Q: How does a nanobody grip a mostly helical site where greasy and aromatic side chains lie among amides and acids? It has to bury the former without leaving the latter short of polar partners. The target is a stress-response A/B barrel domain-containing protein.

Target sequence: MSTQTKEWILHSVIFTLKHEQGSAEEAQFLADGERILTSIPTVTNFQVYKQVSAKNNYRHGFAMEFANQADYDAYNEHPLHVQFVNERWALEVEAFLEIDYAK

Starting nanobody: DVQLVESGGGLVQPGGSLRLSCVASGFAFILYIMGWVRQAPGKGLEWVSDIDHDGDADYADSVKGRFAISRDNAKNTLYLQMNRLKPEDTAVYYCARHSTLAREATLSGIDIAGQGTQVTVSS

This is the structural model for those sequences.
Amino acid sequence: MSTQTKEWILHSVIFTLKHEQGSAEEAQFLADGERILTSIPTVTNFQVYKQVSAKNNYRHGFAMEFANQADYDAYNEHPLHVQFVNERWALEVEAFLEIDYAK
Amino acid sequence: DVQLVESGGGLVQPGGSLRLSCVASGFAFILYIMGWVRQAPGKGLEWVSDIDHDGDADYADSVKGRFAISRDNAKNTLYLQMNRLKPEDTAVYYCARHSTLAREATLSGIDIAGQGTQVTVSS
């Protein structure tokens, strides 16, 4: 039983890459992440951000939205997401923090 | 196809050591809190330890100071180093993945476990 209508999810992650700031490898990672993750059908409103607060050491952000939990689960299990995480994220990201929101 | 395959169990004398391994496949390993649970003969499941993506670990009181959990995110592998083993550590040890929605390091947060590896501590 659930009377809540909080199905919408904003999935966000802030991260720092092992690549040198301003490098071609950094730019390529961000571009590949956007290209691959936006190809997944349940992802909406994908955003790439610079993290600019002086109060932490993360450099970048990805954010995206899901209409509901089922869409988020489908993204999380999608072969392209699994592949990107295991082959790129796990090797190229130095540190990250996930922050997910609901209304 | 999600799989967790444990290895490294065996028979060891009290005071001995074992290192358990768990190779994960079919999911984005680094994104999950991973852990170990165990089941002693005739008992229910007992939470042993978990570890998040950056290596922050927590342990059951009964194993603190003797067991060390670790992970290699590049190899999708979880480890449990077990030192100064006692007869009460005898159990089947299961590698466990916590749901991304789990809020606590508890048995209720586990969504997949492996087949287990037997650890027997006996003289």
């Amino acid at each position: 039983m659930s009377t809540q209508t909080k199905e919408w999810i904003l999935h966000s992650v802030i991260f720092t890459l092992k690549h040198e700031q301003g490098s071609a490898e950094e730019a390529q990672f961000l571009a590949d992440g956007e290209r691959i993750l936006t190809s997944i059908p349940t992802v909406t409103n994908f955003q790439v951000y610079k993290q600019v607060s002086a109060k932490n050491n993360y450099r970048h952000g990805f954010a995206m939205e899901f209409a509901n939990q089922a869409d988020y689960d489908a993204y999380n299990e999608h072969p392209l997401h699994v592949q990107f995480v295991n082959e790129r994220w796990a090797l190229e990201v130095e540190a990250f923090l996930e922050i997910d929101y609901a209304k | 196809d999600v799989q967790l395959v444990e290895s490294g169990g065996g028979l060891v004398q009290p005071g001995g050591s074992l290192r358990l391994s768990c190779v994960a496949s079919g999911f984005a390993f680094i994104l999950y809190i991973m852990g170990w649970v165990r089941q002693a003969p005739g008992k229910g499941l007992e939470w042993v330890s978990d570890i998040d993506h950056d290596g922050d670990a927590d342990y059951a009181d009964s194993v603190k100071g003797r067991f060390a959990i670790s992970r290699d995110n590049a190899k999708n592998t979880l480890y449990l180093q077990m030192n100064r083993l006692k007869p009460e550590d005898t159990a089947v040890y299961y590698c466990a993945r916590h749901s991304t929605l789990a809020r606590e390091a508890t048995l209720s947060g586990i969504d997949i476990a492996g087949q287990g590896t037997q650890v027997t501590v006996s003289s």

A: Every structure and outcome here is a computational prediction, not a measurement. Numbering is sequential along each chain, with no antibody scheme.

Initially, binder A28, I30 and L31 cover target V85, A90 and F96. Binder Y32 hydrogen-bonds to target N76, the backbone of binder F27 to target N86, and binder H53 to the backbone of target F96.

Q: Each trial mutates the binder and is compared with the running best, for now the start. What does R103L do?

A: R103 has no stable target contact, yet predicted affinity falls sharply. The variant cannot be placed reliably, and the contacts do not explain why.

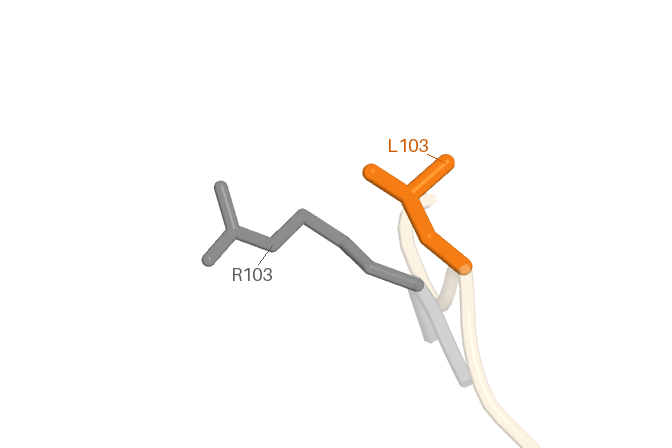
R103L, with no target residue near enough to draw; close-ups show old side chains in gray, new ones in orange and target residues in blue. In every panel, a dashed line is a polar contact in that particular model; the discussion ignores those that don't recur across predictions.

Q: And E104I, next door?

A: E104 also lacks a regular target partner. The mutation is predicted to be strongly deleterious, leaving no dependable binding mode. Both positions might support the loop's shape.

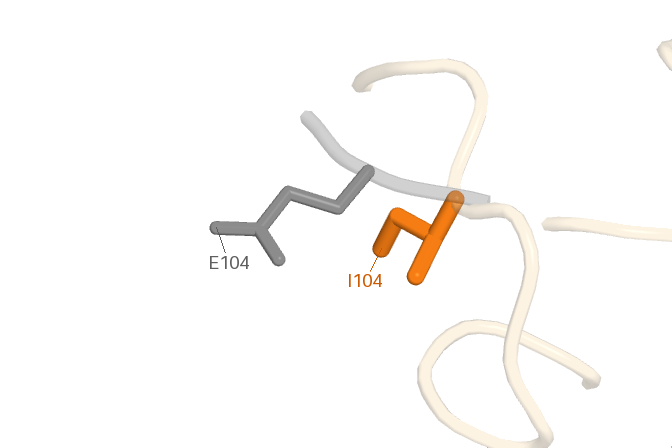
E104I, with no target residue in range.

Q: What about L31Q+Y32F?

A: L31 rests on target V85 and F96, while Y32 bonds to target N76. Predicted affinity drops steeply, and the placement becomes uncertain. A greasy contact turns polar and a bonding hydroxyl disappears, so either could be responsible.

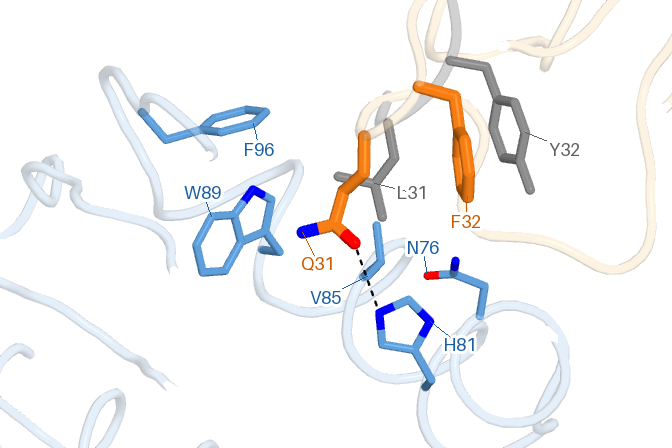
L31Q+Y32F with target N76, H81, V85, W89 and F96.

Q: What does Y32S do alone?

A: It replaces the tyrosine that reaches target N76, and predicted affinity falls. Serine, probably too short, finds no lasting partner, and the binder shifts. Binder F27 loses target N86, binder I30 trades target F96 for V85, and binder V2 and L31 pick up target E77 and W89, respectively.

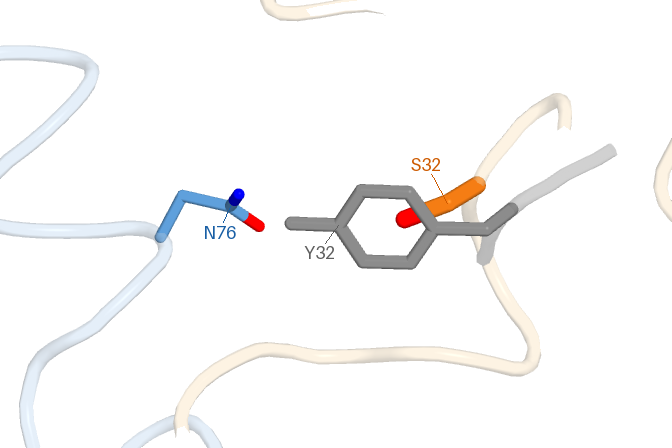
Y32S with target N76.

Q: How does L101Y fare?

A: L101 has no consistent hold on the target. The mutation is predicted to be beneficial and joins the running best. Tyrosine lies against target Q69 and hydrogen-bonds to it and D73, suggesting that this polar patch suits a long side chain tipped with a hydroxyl.

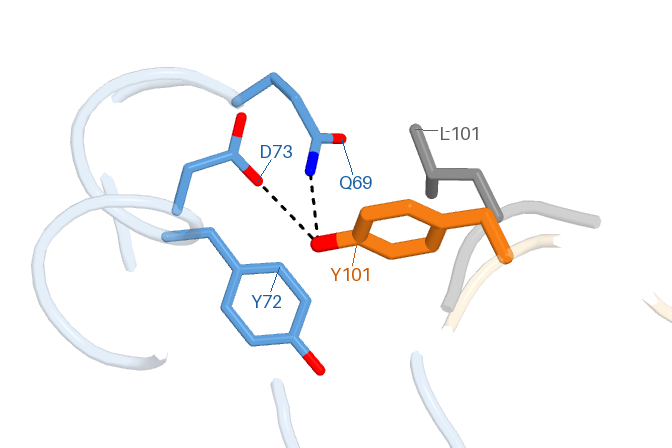
L101Y with target Q69, Y72 and D73.

Q: On that background, what about I30F?

A: I30 nestles against target W89, A90 and F96. Predicted affinity falls a long way, with no trustworthy placement. The rigid ring may be too bulky for that space.

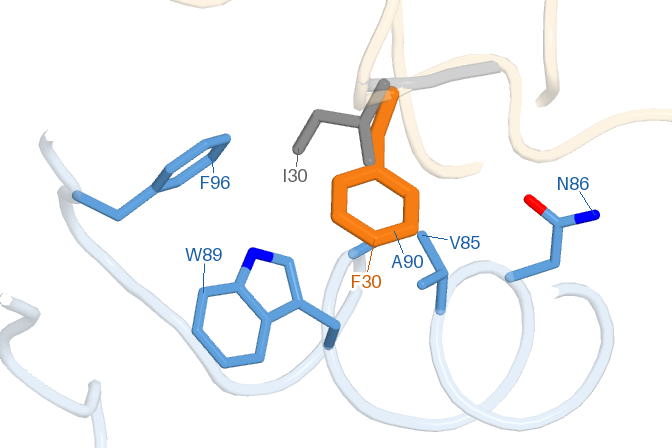
I30F laid onto the earlier design's pose, with target V85, N86, W89, A90 and F96.

Q: And D111S?

A: D111 makes no persistent target contact, but replacing it is predicted to be very deleterious. The complex becomes uncertain, for reasons the contacts do not reveal.

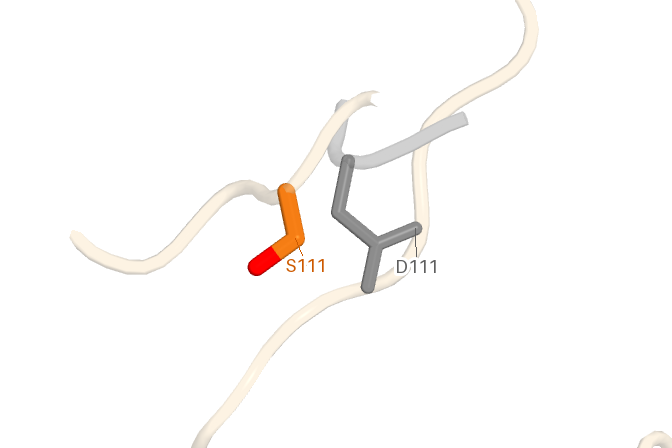
D111S, with no target residue close enough to show.

Q: What happens with T100R?

A: T100 has no settled target partner. Predicted affinity rises greatly, and T100R is carried forward with L101Y. Arginine hydrogen-bonds to target N76 and forms a salt bridge with target E98, while binder Y101 settles against target D73. Length and positive charge probably both suit this acidic area.

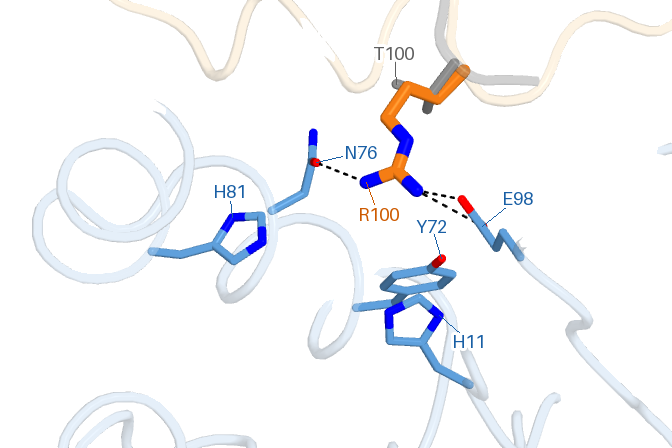
T100R with target H11, Y72, N76, H81 and E98.

Q: What about L31V?

A: L31 sits against target V85 and F96. This mutation is predicted to be strongly deleterious, and no reliable arrangement emerges. Valine is still hydrophobic, but it is shorter and branches nearer the backbone, so shape may matter here.

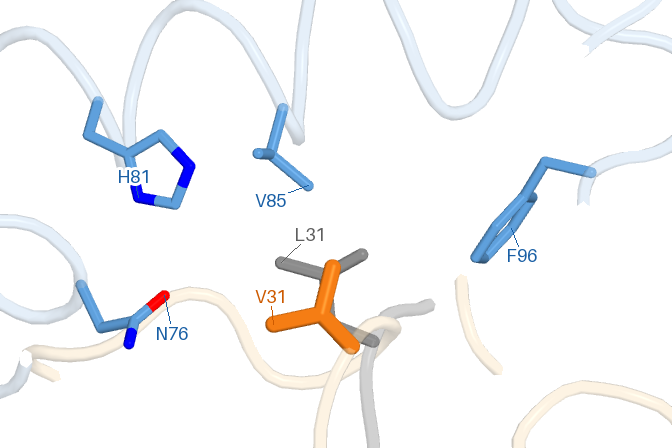
L31V with target N76, H81, V85 and F96.

Q: And A28Y?

A: A28 touches target V85. Predicted affinity plunges, and the binder has no clear position. A spot that fits a methyl group probably lacks room for a ring.

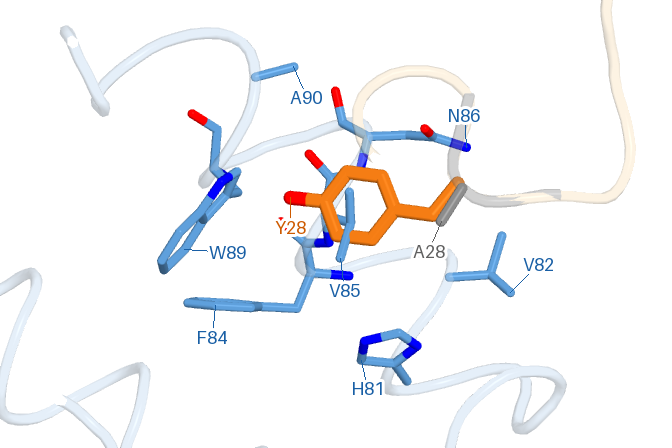
A28Y laid onto the earlier design's pose, with target residues including V82, V85, N86 and W89.

Q: How does I30T compare?

A: I30 contacts target A90 and F96 in the running best. Predicted affinity falls. Threonine keeps A90 but loses F96, although binder R100 moves snugly against target N76. A smaller, more polar side chain likely covers the hydrophobic patch less well.

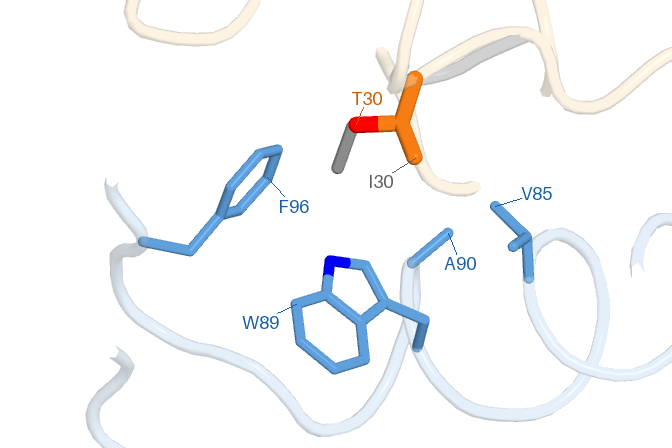
I30T with target V85, W89, A90 and F96.

Q: What does H53Y do?

A: H53 leans on target F96 and bonds to its backbone. The swap is predicted to be highly deleterious. Tyrosine keeps neither contact, and a bond from the backbone of binder F29 to target N86 also goes. The larger ring may not fit where histidine does.

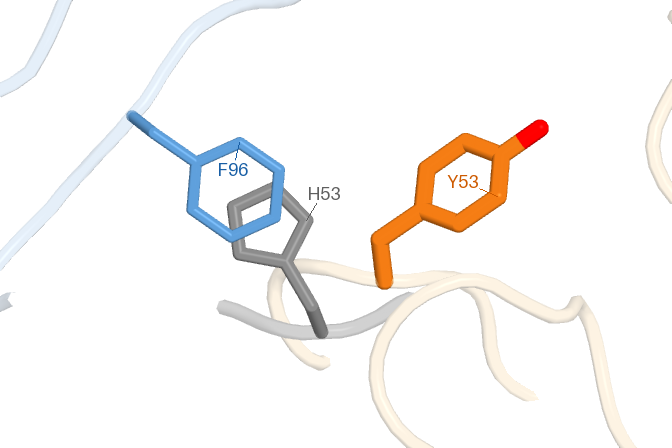
H53Y with target F96.

Q: What about G26L+L31D?

A: G26 grazes target V82, and L31 covers target V85 and F96. The pair is predicted to be deleterious. L26 still only grazes V82, D31 merely brushes target H81 and V85, and binder R100 switches its hydrogen bond from target N76 to Y72. Lost hydrophobic packing is a plausible cause, though neither mutation is isolated, and it is unclear why the pair costs less than L31V.

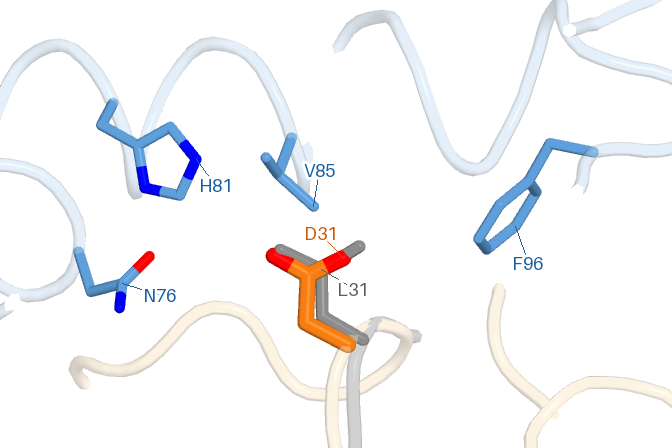
L31D with target N76, H81, V85 and F96.

Q: And R100K?

A: R100 bonds to target N76 and pairs with target E98. The change is predicted to be neutral, so arginine stays. Lysine keeps the N76 bond without the salt bridge, suggesting that a long, positive donor matters more than that particular pairing.

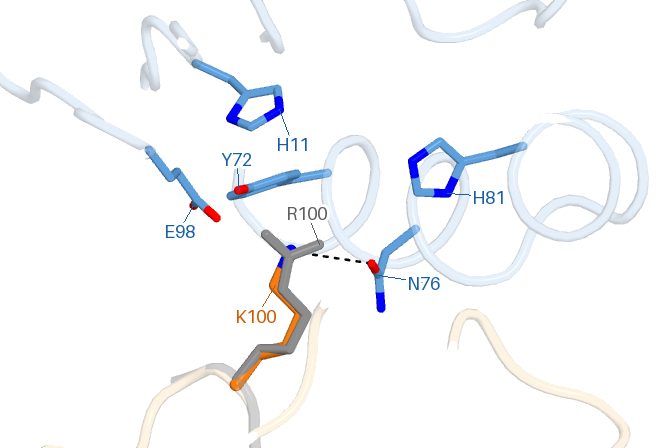
R100K with target H11, Y72, N76, H81 and E98.

Q: What comes of G26D?

A: G26 only skims target V82. Predicted affinity is essentially unchanged, and glycine stays. Aspartate skims the same residue, as might be expected at the interface's rim.

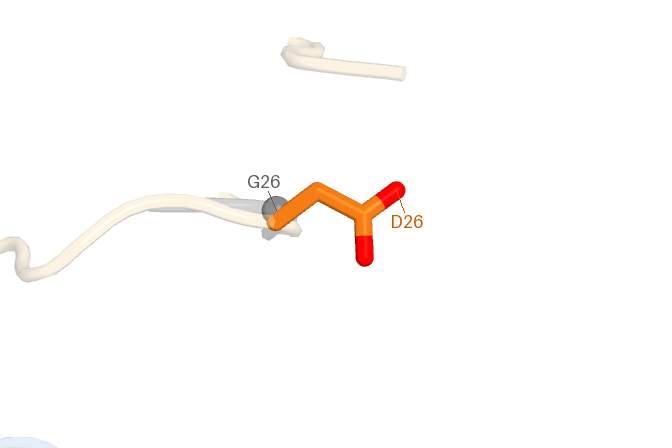
G26D, with no target residue near enough to draw.

Q: How about F27V+I30L?

A: The F27 backbone bonds to target N86, and I30 meets target A90 and F96. Predicted affinity falls heavily. Those contacts survive, and L30 even adds target V85 and W89, while target N76 exchanges its bond with binder Y32 for one with Y101. That rearrangement may be costly, but neither mutation can be singled out.

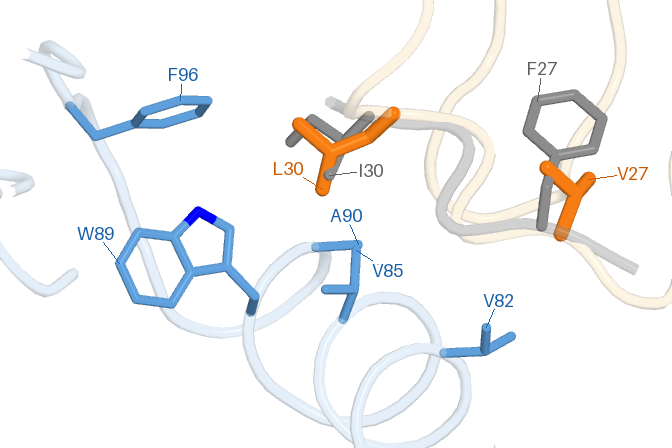
F27V+I30L with target V82, V85, W89, A90 and F96.

Q: And R100E?

A: R100 engages target N76 and E98. Reversing its charge is predicted to be strongly deleterious. Glutamate loses both interactions and lies near target D73, where like charges presumably repel.

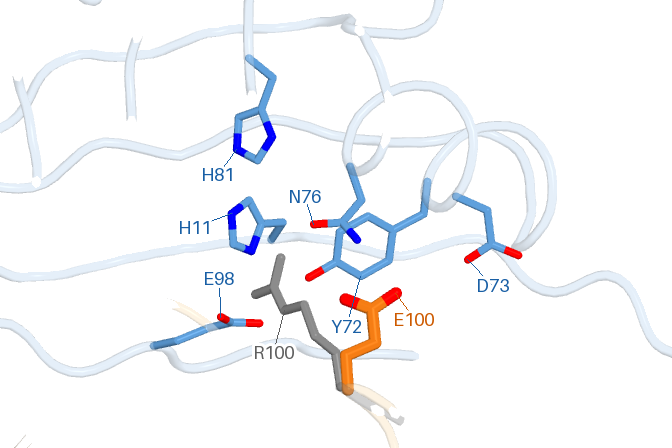
R100E with target residues including D73, N76 and E98.

Q: What does D52E+G109S do?

A: Neither D52 nor G109 regularly touches the target. Predicted affinity rises, and both mutations enter the running best. The new residues make no lasting target contact either, but binder R100 now rests against target N76, and binder H53 loses its bond to the target F96 backbone. The effect may be indirect and cannot be assigned to either mutation.

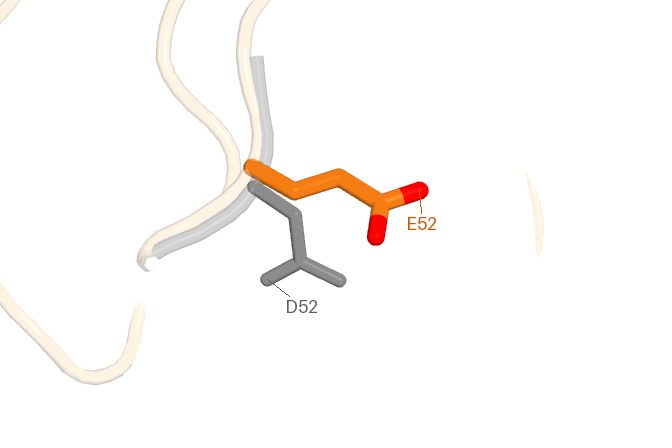
D52E, with no target residue in range.

Q: What about Y101L?

A: Y101 bonds to target Q69 and D73 and lies against target Y72 and D73. Restoring leucine is predicted to be deleterious, so tyrosine stays. Leucine scarcely reaches Q69, while binder R100 gains a bond to target Y72 and loses its packing against target N76. This supports a role for tyrosine's reach and hydroxyl.

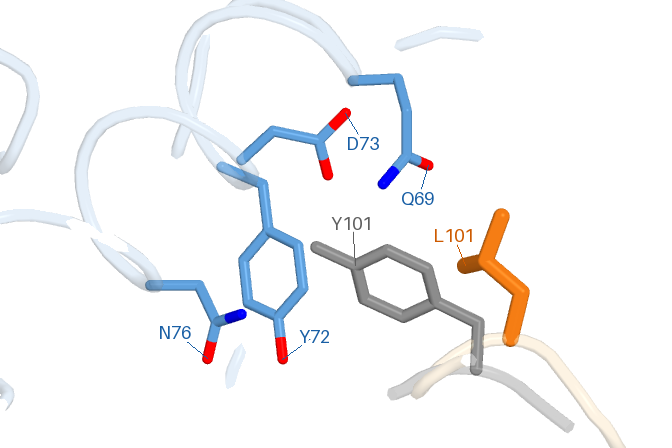
Y101L with target Q69, Y72, D73 and N76.

Q: Which design ranks highest overall?

A: The one carrying D52E+T100R+L101Y+G109S, with a confidently modelled interface and predicted affinity far above the start.

Its sequence: DVQLVESGGGLVQPGGSLRLSCVASGFAFILYIMGWVRQAPGKGLEWVSDIEHDGDADYADSVKGRFAISRDNAKNTLYLQMNRLKPEDTAVYYCARHSRYAREATLSSIDIAGQGTQVTVSS

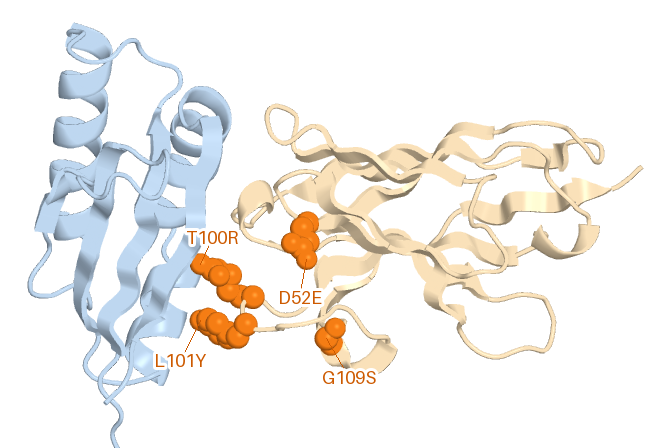
The final complex, with the target pale blue, the binder pale orange and the side chains that differ from the start as orange spheres.

Q: So what does this target want from a binder?

A: The predictions favor a close hydrophobic fit over target V85, A90 and F96, supplied by a small binder residue at 28, isoleucine at 30 and leucine at 31. Around these, they favor binder Y32 bonding to target N76, binder H53 against target F96, and the backbone of binder F27 and F29 bonding to target N86.

On the polar side, they favor arginine or lysine at binder 100, reaching target N76, and tyrosine at binder 101 for target Q69 and D73. Binder E52 and S109 are favored as a pair, and binder 26 tolerates aspartate.

In the binder, the predictions argue against large rings at 28 or 30, shorter side chains at 30 to 32, tyrosine at 53 and negative charge at 100. They also favor keeping R103, E104 and D111, even though none holds the target directly.